The starting design is a 64-residue minibinder modelled against a glyoxalase/fosfomycin resistance/dioxygenase domain-containing protein from Paenibacillaceae.

Target: MKRRKTKPQFVISRQSFFVSEHERTLRYYGNLGFSCDESFGFVHRDGFEIIIHETKNTSDIRPNYPSHGQDALDIFSMVNGVESLYEEFKSKGAEFRYQLRITEYGMKEFAIQDPDGYSIGFGESLND

Starting binder: VSPEDDERQIIMNGLKLLMLIDAKRRQGKTIEEAREAGKAMLAPLSPEPRAIGEAVLEETLAQQ

Predicted complex (target, then binder):
């Protein structure tokens, strides 16, 4: 008897991060204007989505910066209106890894750093 | 940047490289214009990680 094979599909993929204090992390992103779901540890805004998990084991918390270089990031997100987003985060007290800059490869970008040292970059491709 | 920074930036720059190429192509840039942007992102790297990044760049552009 032959079984029907189910055609596999990828449905969704999100990055997950270990954090030292669940409520502190949700508060940080919430203060920056992200939507936060405490029940699932879900942080999202538009197409940006991450899941956080609390850990008491500090070796689980492994931000790429500085161990993997001065430009290391844990997430990079393309955005529309990156300058406006930068000003919004600045007015809301974000911790910046680097300020808004224009790169040699034609992107305007900045990065923030969360309380566990994770770095999130945001960029917009310049169209002349 | 130091050699250690270059080696550890390959993974991070690879993700940004893919996003940059997609953005340039969606903006109507030609494959050559997108290649030039990708090369500019890779230019500060040491020769070995740059060569790896350029291979990723050409593979990505071949799929356009």
């Amino acid at each position: 008897m032959k079984r029907r094979k189910t055609k596999p599909q990828f449905v969704i993929s999100r990055q997950s991060f270990f954090v030292s204090e669940h409520e502190r992390t949700l508060r940080y992103y919430g203060n920056l204007g992200f939507s936060c779901d405490e029940s699932f540890g879900f942080v999202h805004r538009d197409g940006f989505e991450i899941i956080i998990h609390e850990t008491k084991n500090t070796s689980d918390i492994r931000p790429n910066y500085p161990s993997h270089g001065q430009d290391a990031l844990d997430i990079f997100s393309m955005v529309n209106g990156v300058e406006s987003l930068y000003e919004e985060f600045k007015s809301k007290g974000a911790e910046f890894r680097y300020q808004l800059r224009i790169t040699e490869y034609g992107m305007k970008e900045f990065a923030i750093q969360d309380p566990d040292g994770y770095s999130i970059g945001f960029g917009e491709s310049l169209n002349d | 940047v130091s050699p250690e920074d270059d080696e550890r930036q390959i993974i991070m720059n690879g993700l940004k490289l893919l996003m940059l190429i997609d953005a340039k192509r969606r903006q109507g840039k030609t494959i050559e214009e997108a290649r030039e942007a990708g090369k500019a992102m890779l230019a500060p790297l040491s020769p070995e990680p740059r060569a790896i990044g350029e291979a990723v760049l050409e593979e990505t552009l071949a799929q356009q």

The binder lays its first helix across the target's strands and loops. R8 and M12 rest on target H68 and L73, while M19 covers target F76 and M78, and L20 meets target Y105 and M107. K16 lies against target F76, hydrogen-bonds to target Y105 and forms a salt bridge with target E109. K24, Q27 and K29 make polar contacts around target S125 to D128. From the second helix, A40 and M41 lean on target Y105.

Every structure and binding effect here is a computed estimate, and none has been measured. Each candidate is made from, and compared with, the best design so far, called the template. Mutations are always in the binder.

Q: Is the A37I candidate a weaker or stronger partner for the target?

A: Apparently neither, in the prediction. A37, in the second helix, only grazes target Y105. The larger isoleucine packs against that ring, but A40 loses its own contact there, so one contact may simply replace another. The template stays.

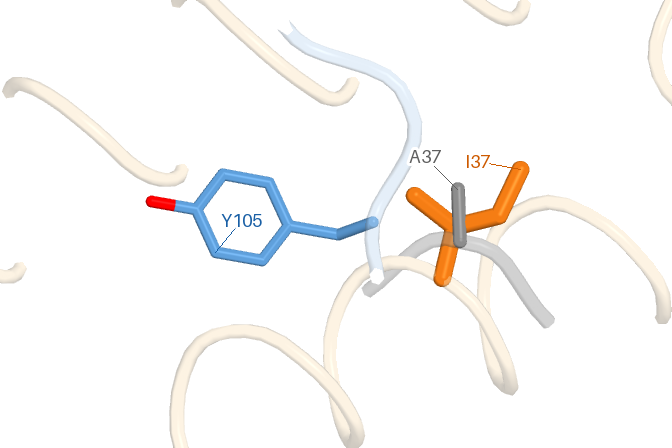
A37I beside target Y105, with the old side chain gray, the new one orange and target residues blue. Here and below, any dashes link polar atoms that lie close in one sampled model; the description keeps to bonds found in a majority of the models.

Q: Does R26Q impair binding to the target?

A: No, predicted binding is left intact. Neither arginine nor glutamine at this first-helix position keeps up a contact with the target, so the charge seems dispensable. The mutation is not kept.

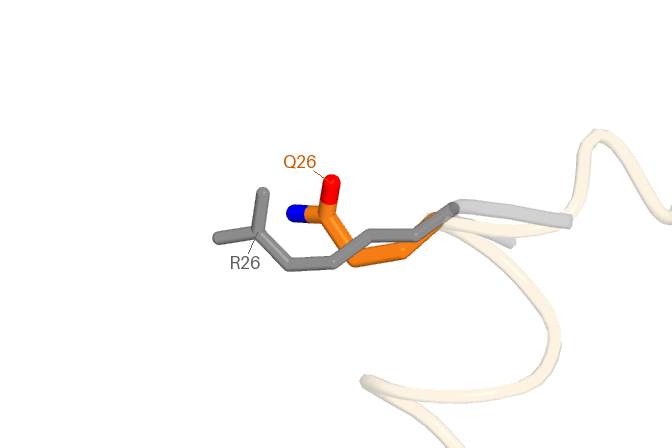
R26Q, with no target residue near enough to draw.

Q: Would the D5N candidate outcompete the template for the target?

A: Plausibly not; they are modelled as evenly matched. D5, early in the first helix, brushes target H68, G69 and Q70. The neutral asparagine hydrogen-bonds to target H68 and the backbone of target S67, perhaps gaining little because such bonds compete with water. D5 remains.

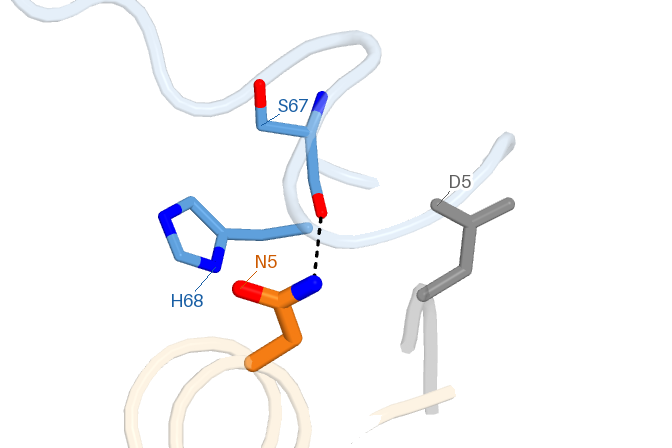
D5N near target S67 and H68, with the old binder laid onto the new pose.

Q: Is binding lost with A37K?

A: Yes, predicted binding declines. Alanine sits just within reach of target Y105, but with lysine the binder has no reliable placement, so there are no new contacts to interpret. A long, positively charged side chain may fit poorly where isoleucine is tolerated. The candidate is dropped.

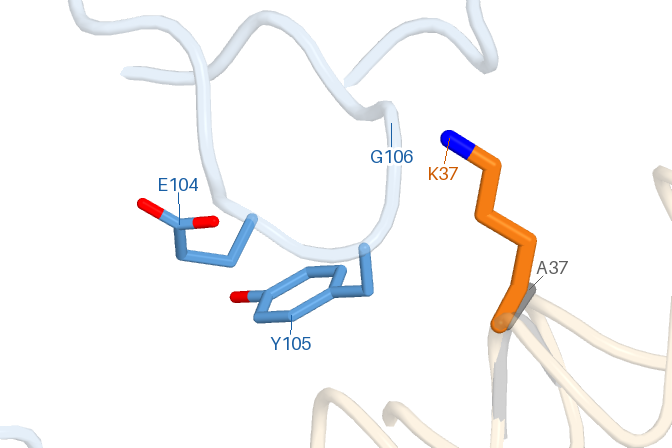
A37K near target E104, Y105 and G106, with the candidate laid onto the earlier pose.

Q: Quick sanity check on P49Q: gain, loss, or wash?

A: A predicted gain. P49, in the third helix, has no lasting target contact, and glutamine only skims target H68. Elsewhere, V1 settles against target S67 and D5 forms a salt bridge with target R62. Replacing the rigid proline may help indirectly, by letting this end of the binder sit differently. This candidate becomes the template.

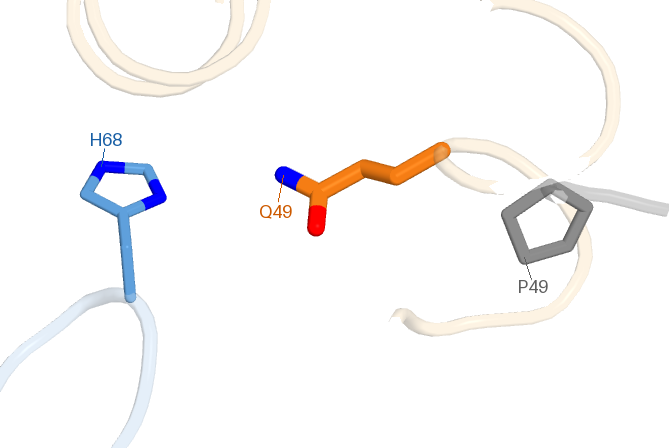
P49Q beside target H68.

Q: Could you help me understand how V1T, M12L and K24S together affect recognition of the target?

A: Predicted recognition suffers badly. In the template, V1 touches target S67, M12 lies across target L73 to F76, and K24 hydrogen-bonds to target S125 and the backbone of target Y105 and G106. The candidate cannot be placed with confidence and is discarded. Branched leucine may fit less well than flexible methionine, and serine lacks lysine's reach, but the effects cannot be separated.

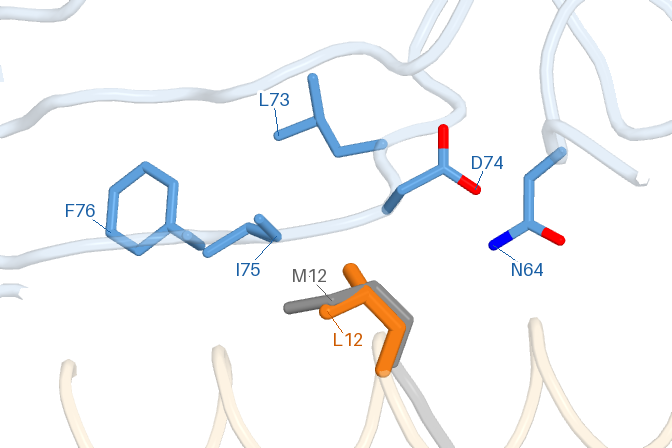
M12L among target N64, L73, D74, I75 and F76.

Q: Is the candidate with E7M, Q9Y and A34V a weaker or stronger partner?

A: Much stronger, the prediction suggests. In the first helix, Q9 rests on target H68, whereas tyrosine reaches target N64 as well, plausibly because its broad ring covers more of the loop. K16 also gains packing against target Y105. Positions 7 and 34 have no steady target contact before or after, though they could influence the fold, so tyrosine cannot take sole credit. All three mutations enter the template.

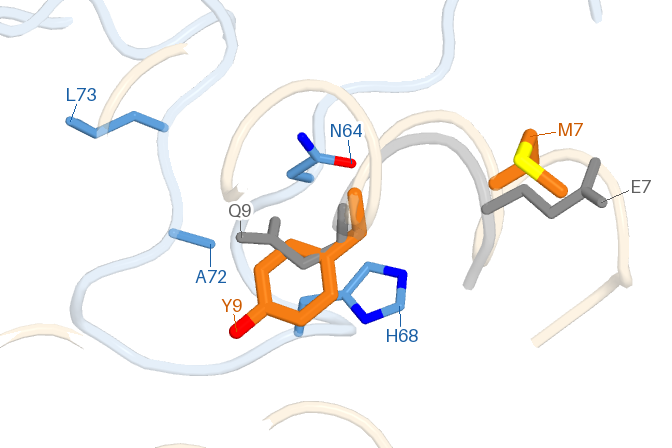
Q9Y and E7M, with target N64, H68, A72 and L73.

Q: Do V1P, D6Q and A23S together impair binding?

A: Yes, predicted binding is severely impaired. Positions 1 and 6 go from grazing target H68 to packing against it. A23, barely in reach of target M78 and S125, becomes a serine that hydrogen-bonds to the latter. However, M12 loses target L73, and R8 comes near the similarly charged target R62. These shifts may outweigh the new contacts, though no single mutation can be blamed. The template stands.

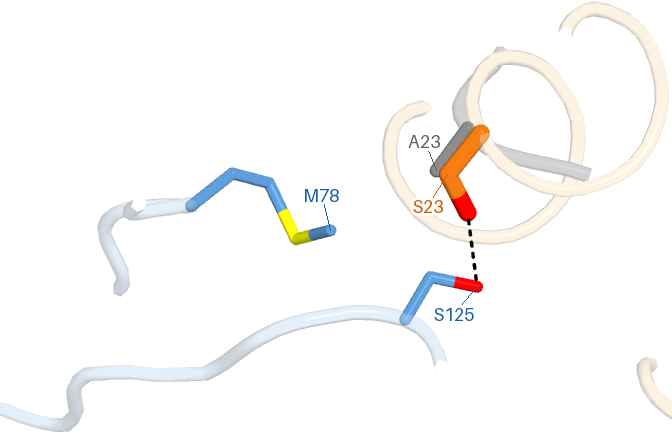
A23S beside target M78 and S125.

Q: Would a candidate with D6A, M12L and K24E outcompete the template?

A: No, it is predicted to lose heavily. D6 hardly meets target H68, but M12 spans target L73 to F76, and K24 bonds to target S125 and the backbone of target G106 and L126. No dependable pose emerges. Glutamate cannot donate hydrogen bonds to backbone carbonyls as lysine can, although changing positions 12 and 24 together again leaves the cause uncertain. Nothing is kept.

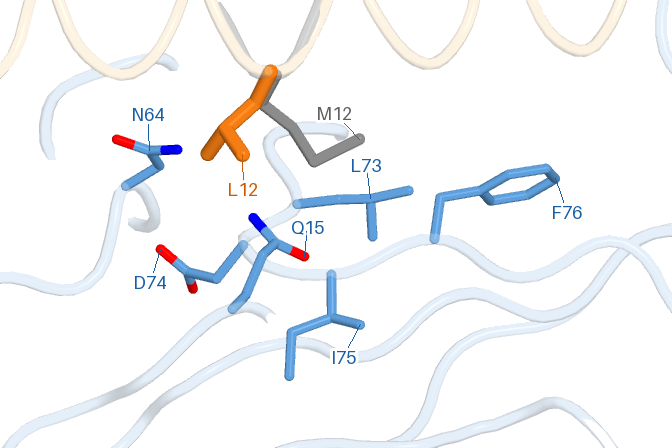
M12L near target Q15, N64 and L73 to F76, with the candidate laid onto the earlier pose.

Q: Is binding lost with G14M?

A: No, the prediction shows a gain. Neither residue makes steady contact with the target. Glycine favors helices poorly, so methionine may stabilize the first helix, which carries most of the interface. D6 gains a hydrogen bond to target H68 while R8 loses a salt bridge with target D74, so the contacts alone offer no clear explanation. G14M joins the template.

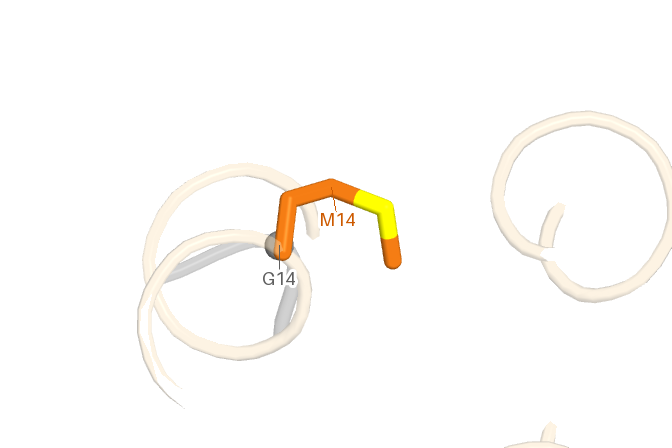
G14M, with no target residue close enough to show.

Q: A quick check on D5N, R8Y and A40F together: gain, loss, or wash?

A: A large predicted loss. Position 5 gives up its salt bridge with target R62, and position 8 moves from that arginine to target H68. Y9 loses its hold on target N64, H68 and A72, perhaps displaced by the neighboring tyrosine. Phenylalanine at 40 touches target E104 and Y105, just as alanine does. The blame cannot be divided, and the set is rejected.

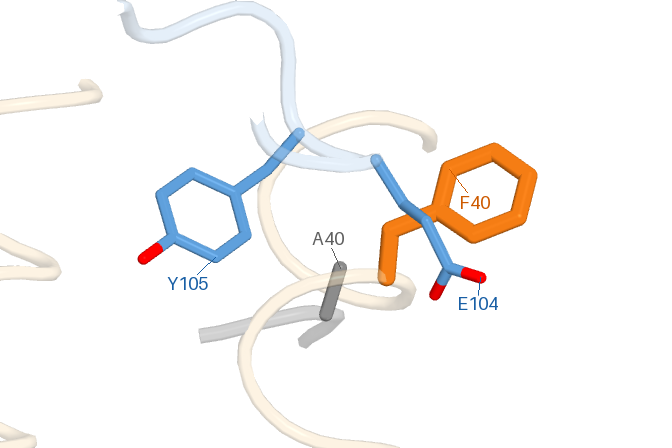
A40F against target E104 and Y105.

Q: I wonder, how does A37D affect recognition of the target?

A: Predicted recognition looks essentially the same. Aspartate turns alanine's glancing touch on target Y105 into packing, while L20 loses target M107 and K24 swaps one backbone partner for another. Since isoleucine and aspartate are both tolerated, lysine's trouble here may lie in its length or positive charge. A37 stays.

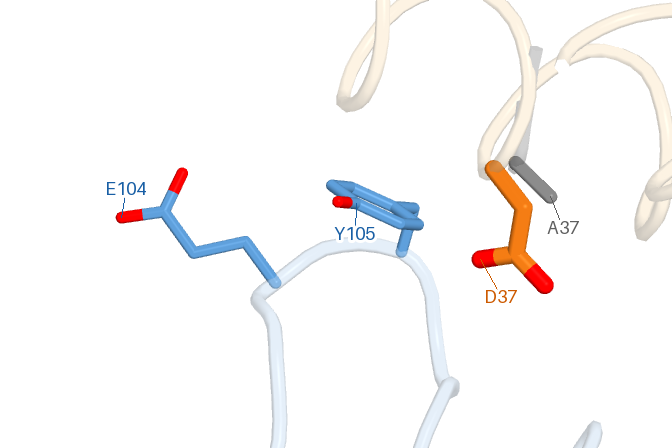
A37D beside target E104 and Y105.

Q: On the present template, does D5N make a weaker or stronger partner?

A: Weaker, by the prediction. D5 now has a salt bridge with target R62, which neutral asparagine trades for a backbone hydrogen bond with target H68. R8 gains a salt bridge with target D74, apparently without compensating. The same mutation was harmless before D5 paired with target R62, suggesting that the charge matters once it has a partner. D5 is retained.

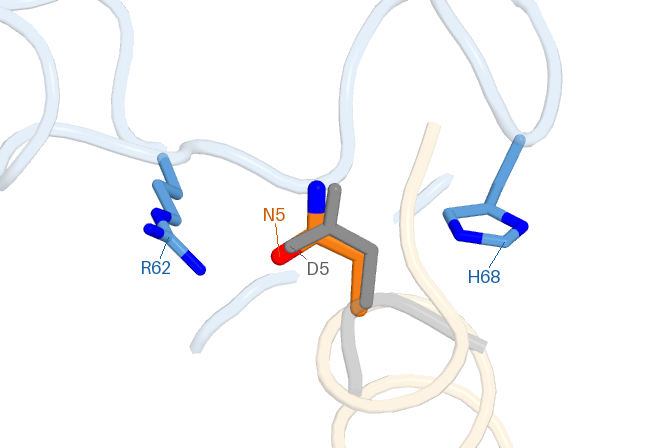
D5N with target R62 and H68.

Q: Does V1Q impair binding?

A: No, modelled binding holds steady. The terminal valine only brushes target S67 and H68, whereas glutamine packs against and hydrogen-bonds to both. Tying down a mobile chain end may cost about as much as those contacts return. The template is unchanged.

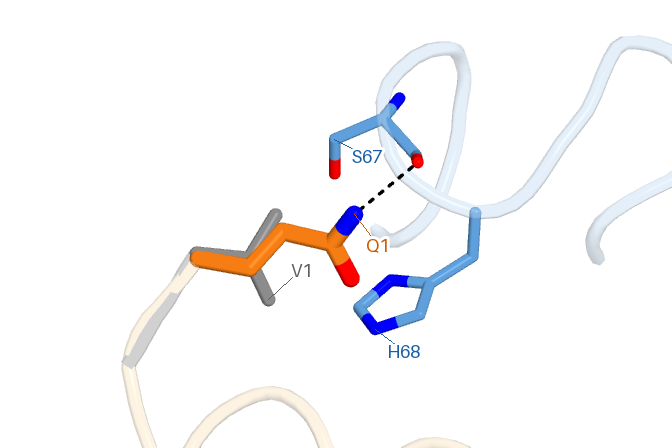
V1Q beside target S67 and H68.

Q: Would the M41T candidate outcompete the template?

A: No, it is expected to lose by a wide margin. Both side chains touch target Y105 from the second helix, so that contact alone does not explain the drop. Short, branched threonine may cover the ring less well and support the helix poorly. Farther away, D6 loses its hydrogen bond to target H68, and R8 shifts toward target D74. M41 stays.

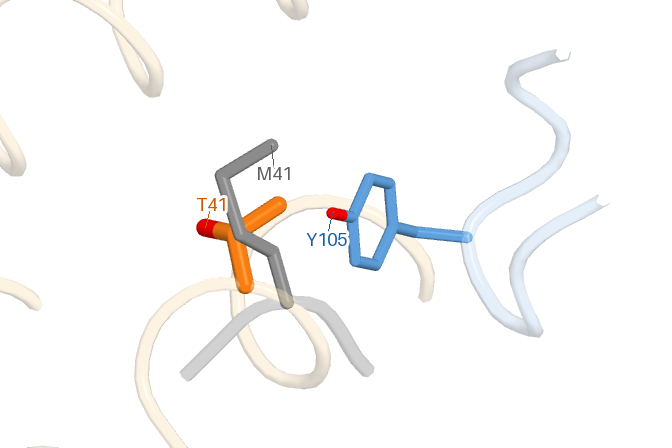
M41T against target Y105.

Q: Is binding lost with K24M?

A: Yes, computed binding weakens. Late in the first helix, lysine hydrogen-bonds to target S125 and the backbone of target G106 and L126. Methionine merely grazes target S125, and Q27 loses its bond to that serine's side chain too. Methionine has similar length but no amino group, which suggests that the polar tip is what counts. K24 is kept.

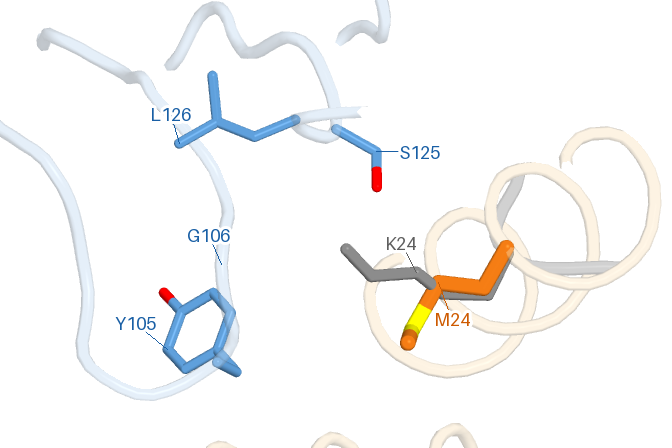
K24M among target Y105, G106, S125 and L126.

Q: Quick check on A40S: gain, loss, or wash?

A: A predicted wash. Alanine in the second helix sits against target E104 and Y105, and serine keeps only the tyrosine contact. Either small side chain seems adequate here, and the template keeps alanine.

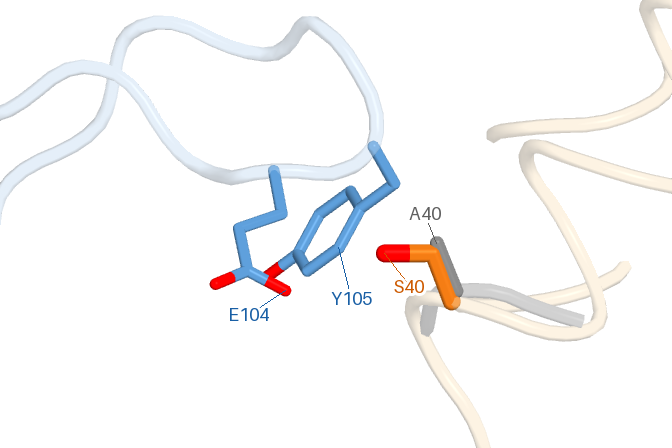
A40S beside target E104 and Y105.

Q: Could you help me see what D5E, Y9H and M19A together do to recognition?

A: Recognition suffers greatly in the prediction. Glutamate keeps the charge at position 5, yet exchanges the salt bridge with target R62 for a backbone hydrogen bond with target H68. The smaller histidine retains target H68 and A72 but loses target N64. Alanine at 19 still meets target M78 but no longer reaches target F76. Any of these losses could contribute, and the candidate is set aside.

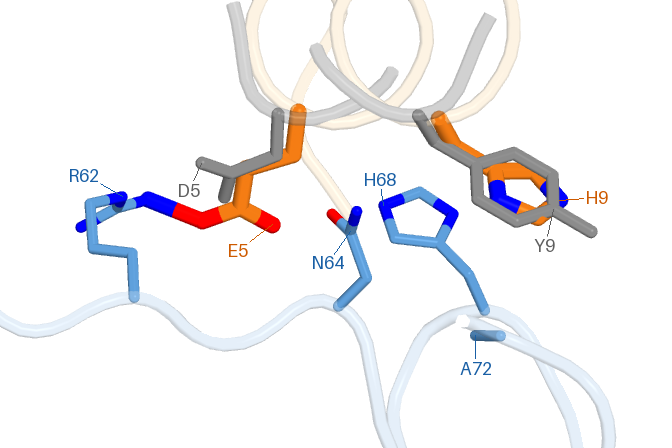
Y9H and D5E with target R62, N64, H68 and A72.

The best design overall is therefore the template carrying E7M, Q9Y, G14M, A34V and P49Q. It is predicted to bind far better than the start, with a confidently modelled interface.

Final binder: VSPEDDMRYIIMNMLKLLMLIDAKRRQGKTIEEVREAGKAMLAPLSPEQRAIGEAVLEETLAQQ

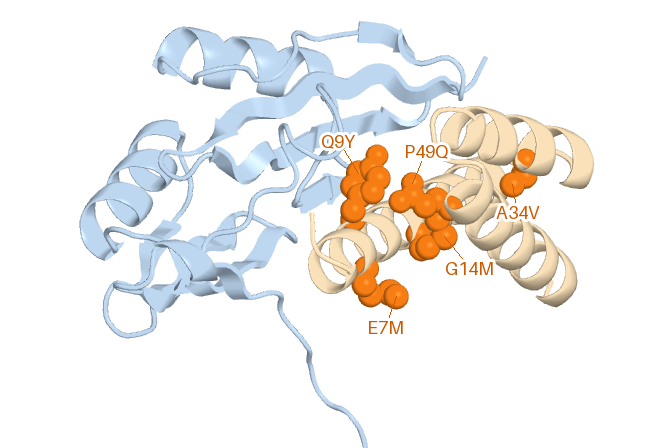
The final complex, with the target pale blue, the binder pale orange and side chains that differ from the start as orange spheres.

The predictions favor a binder whose first helix lays nonpolar side chains along the target: M12 over target L73 to F76, M19 on target F76 and M78, and L20 on target Y105 and M107. K16 pairs with target E109, and an aromatic Y9 covers target N64, H68 and A72. These preferences rest on modelled contacts or combined mutations. Single mutations give firmer support to methionine at 41 against target Y105, lysine at 24 donating hydrogen bonds around target S125, and aspartate at 5 once it reaches target R62.

Away from the main contacts, the predictions favor replacing glycine at 14 and proline at 49, possibly for the sake of the helices. They argue against lysine at 37, threonine at 41 and removing the charge at 24 or from a paired D5. Extra contacts around target S67 and H68 bring no predicted benefit in themselves, so preserving the existing packing and polar anchors appears to matter more.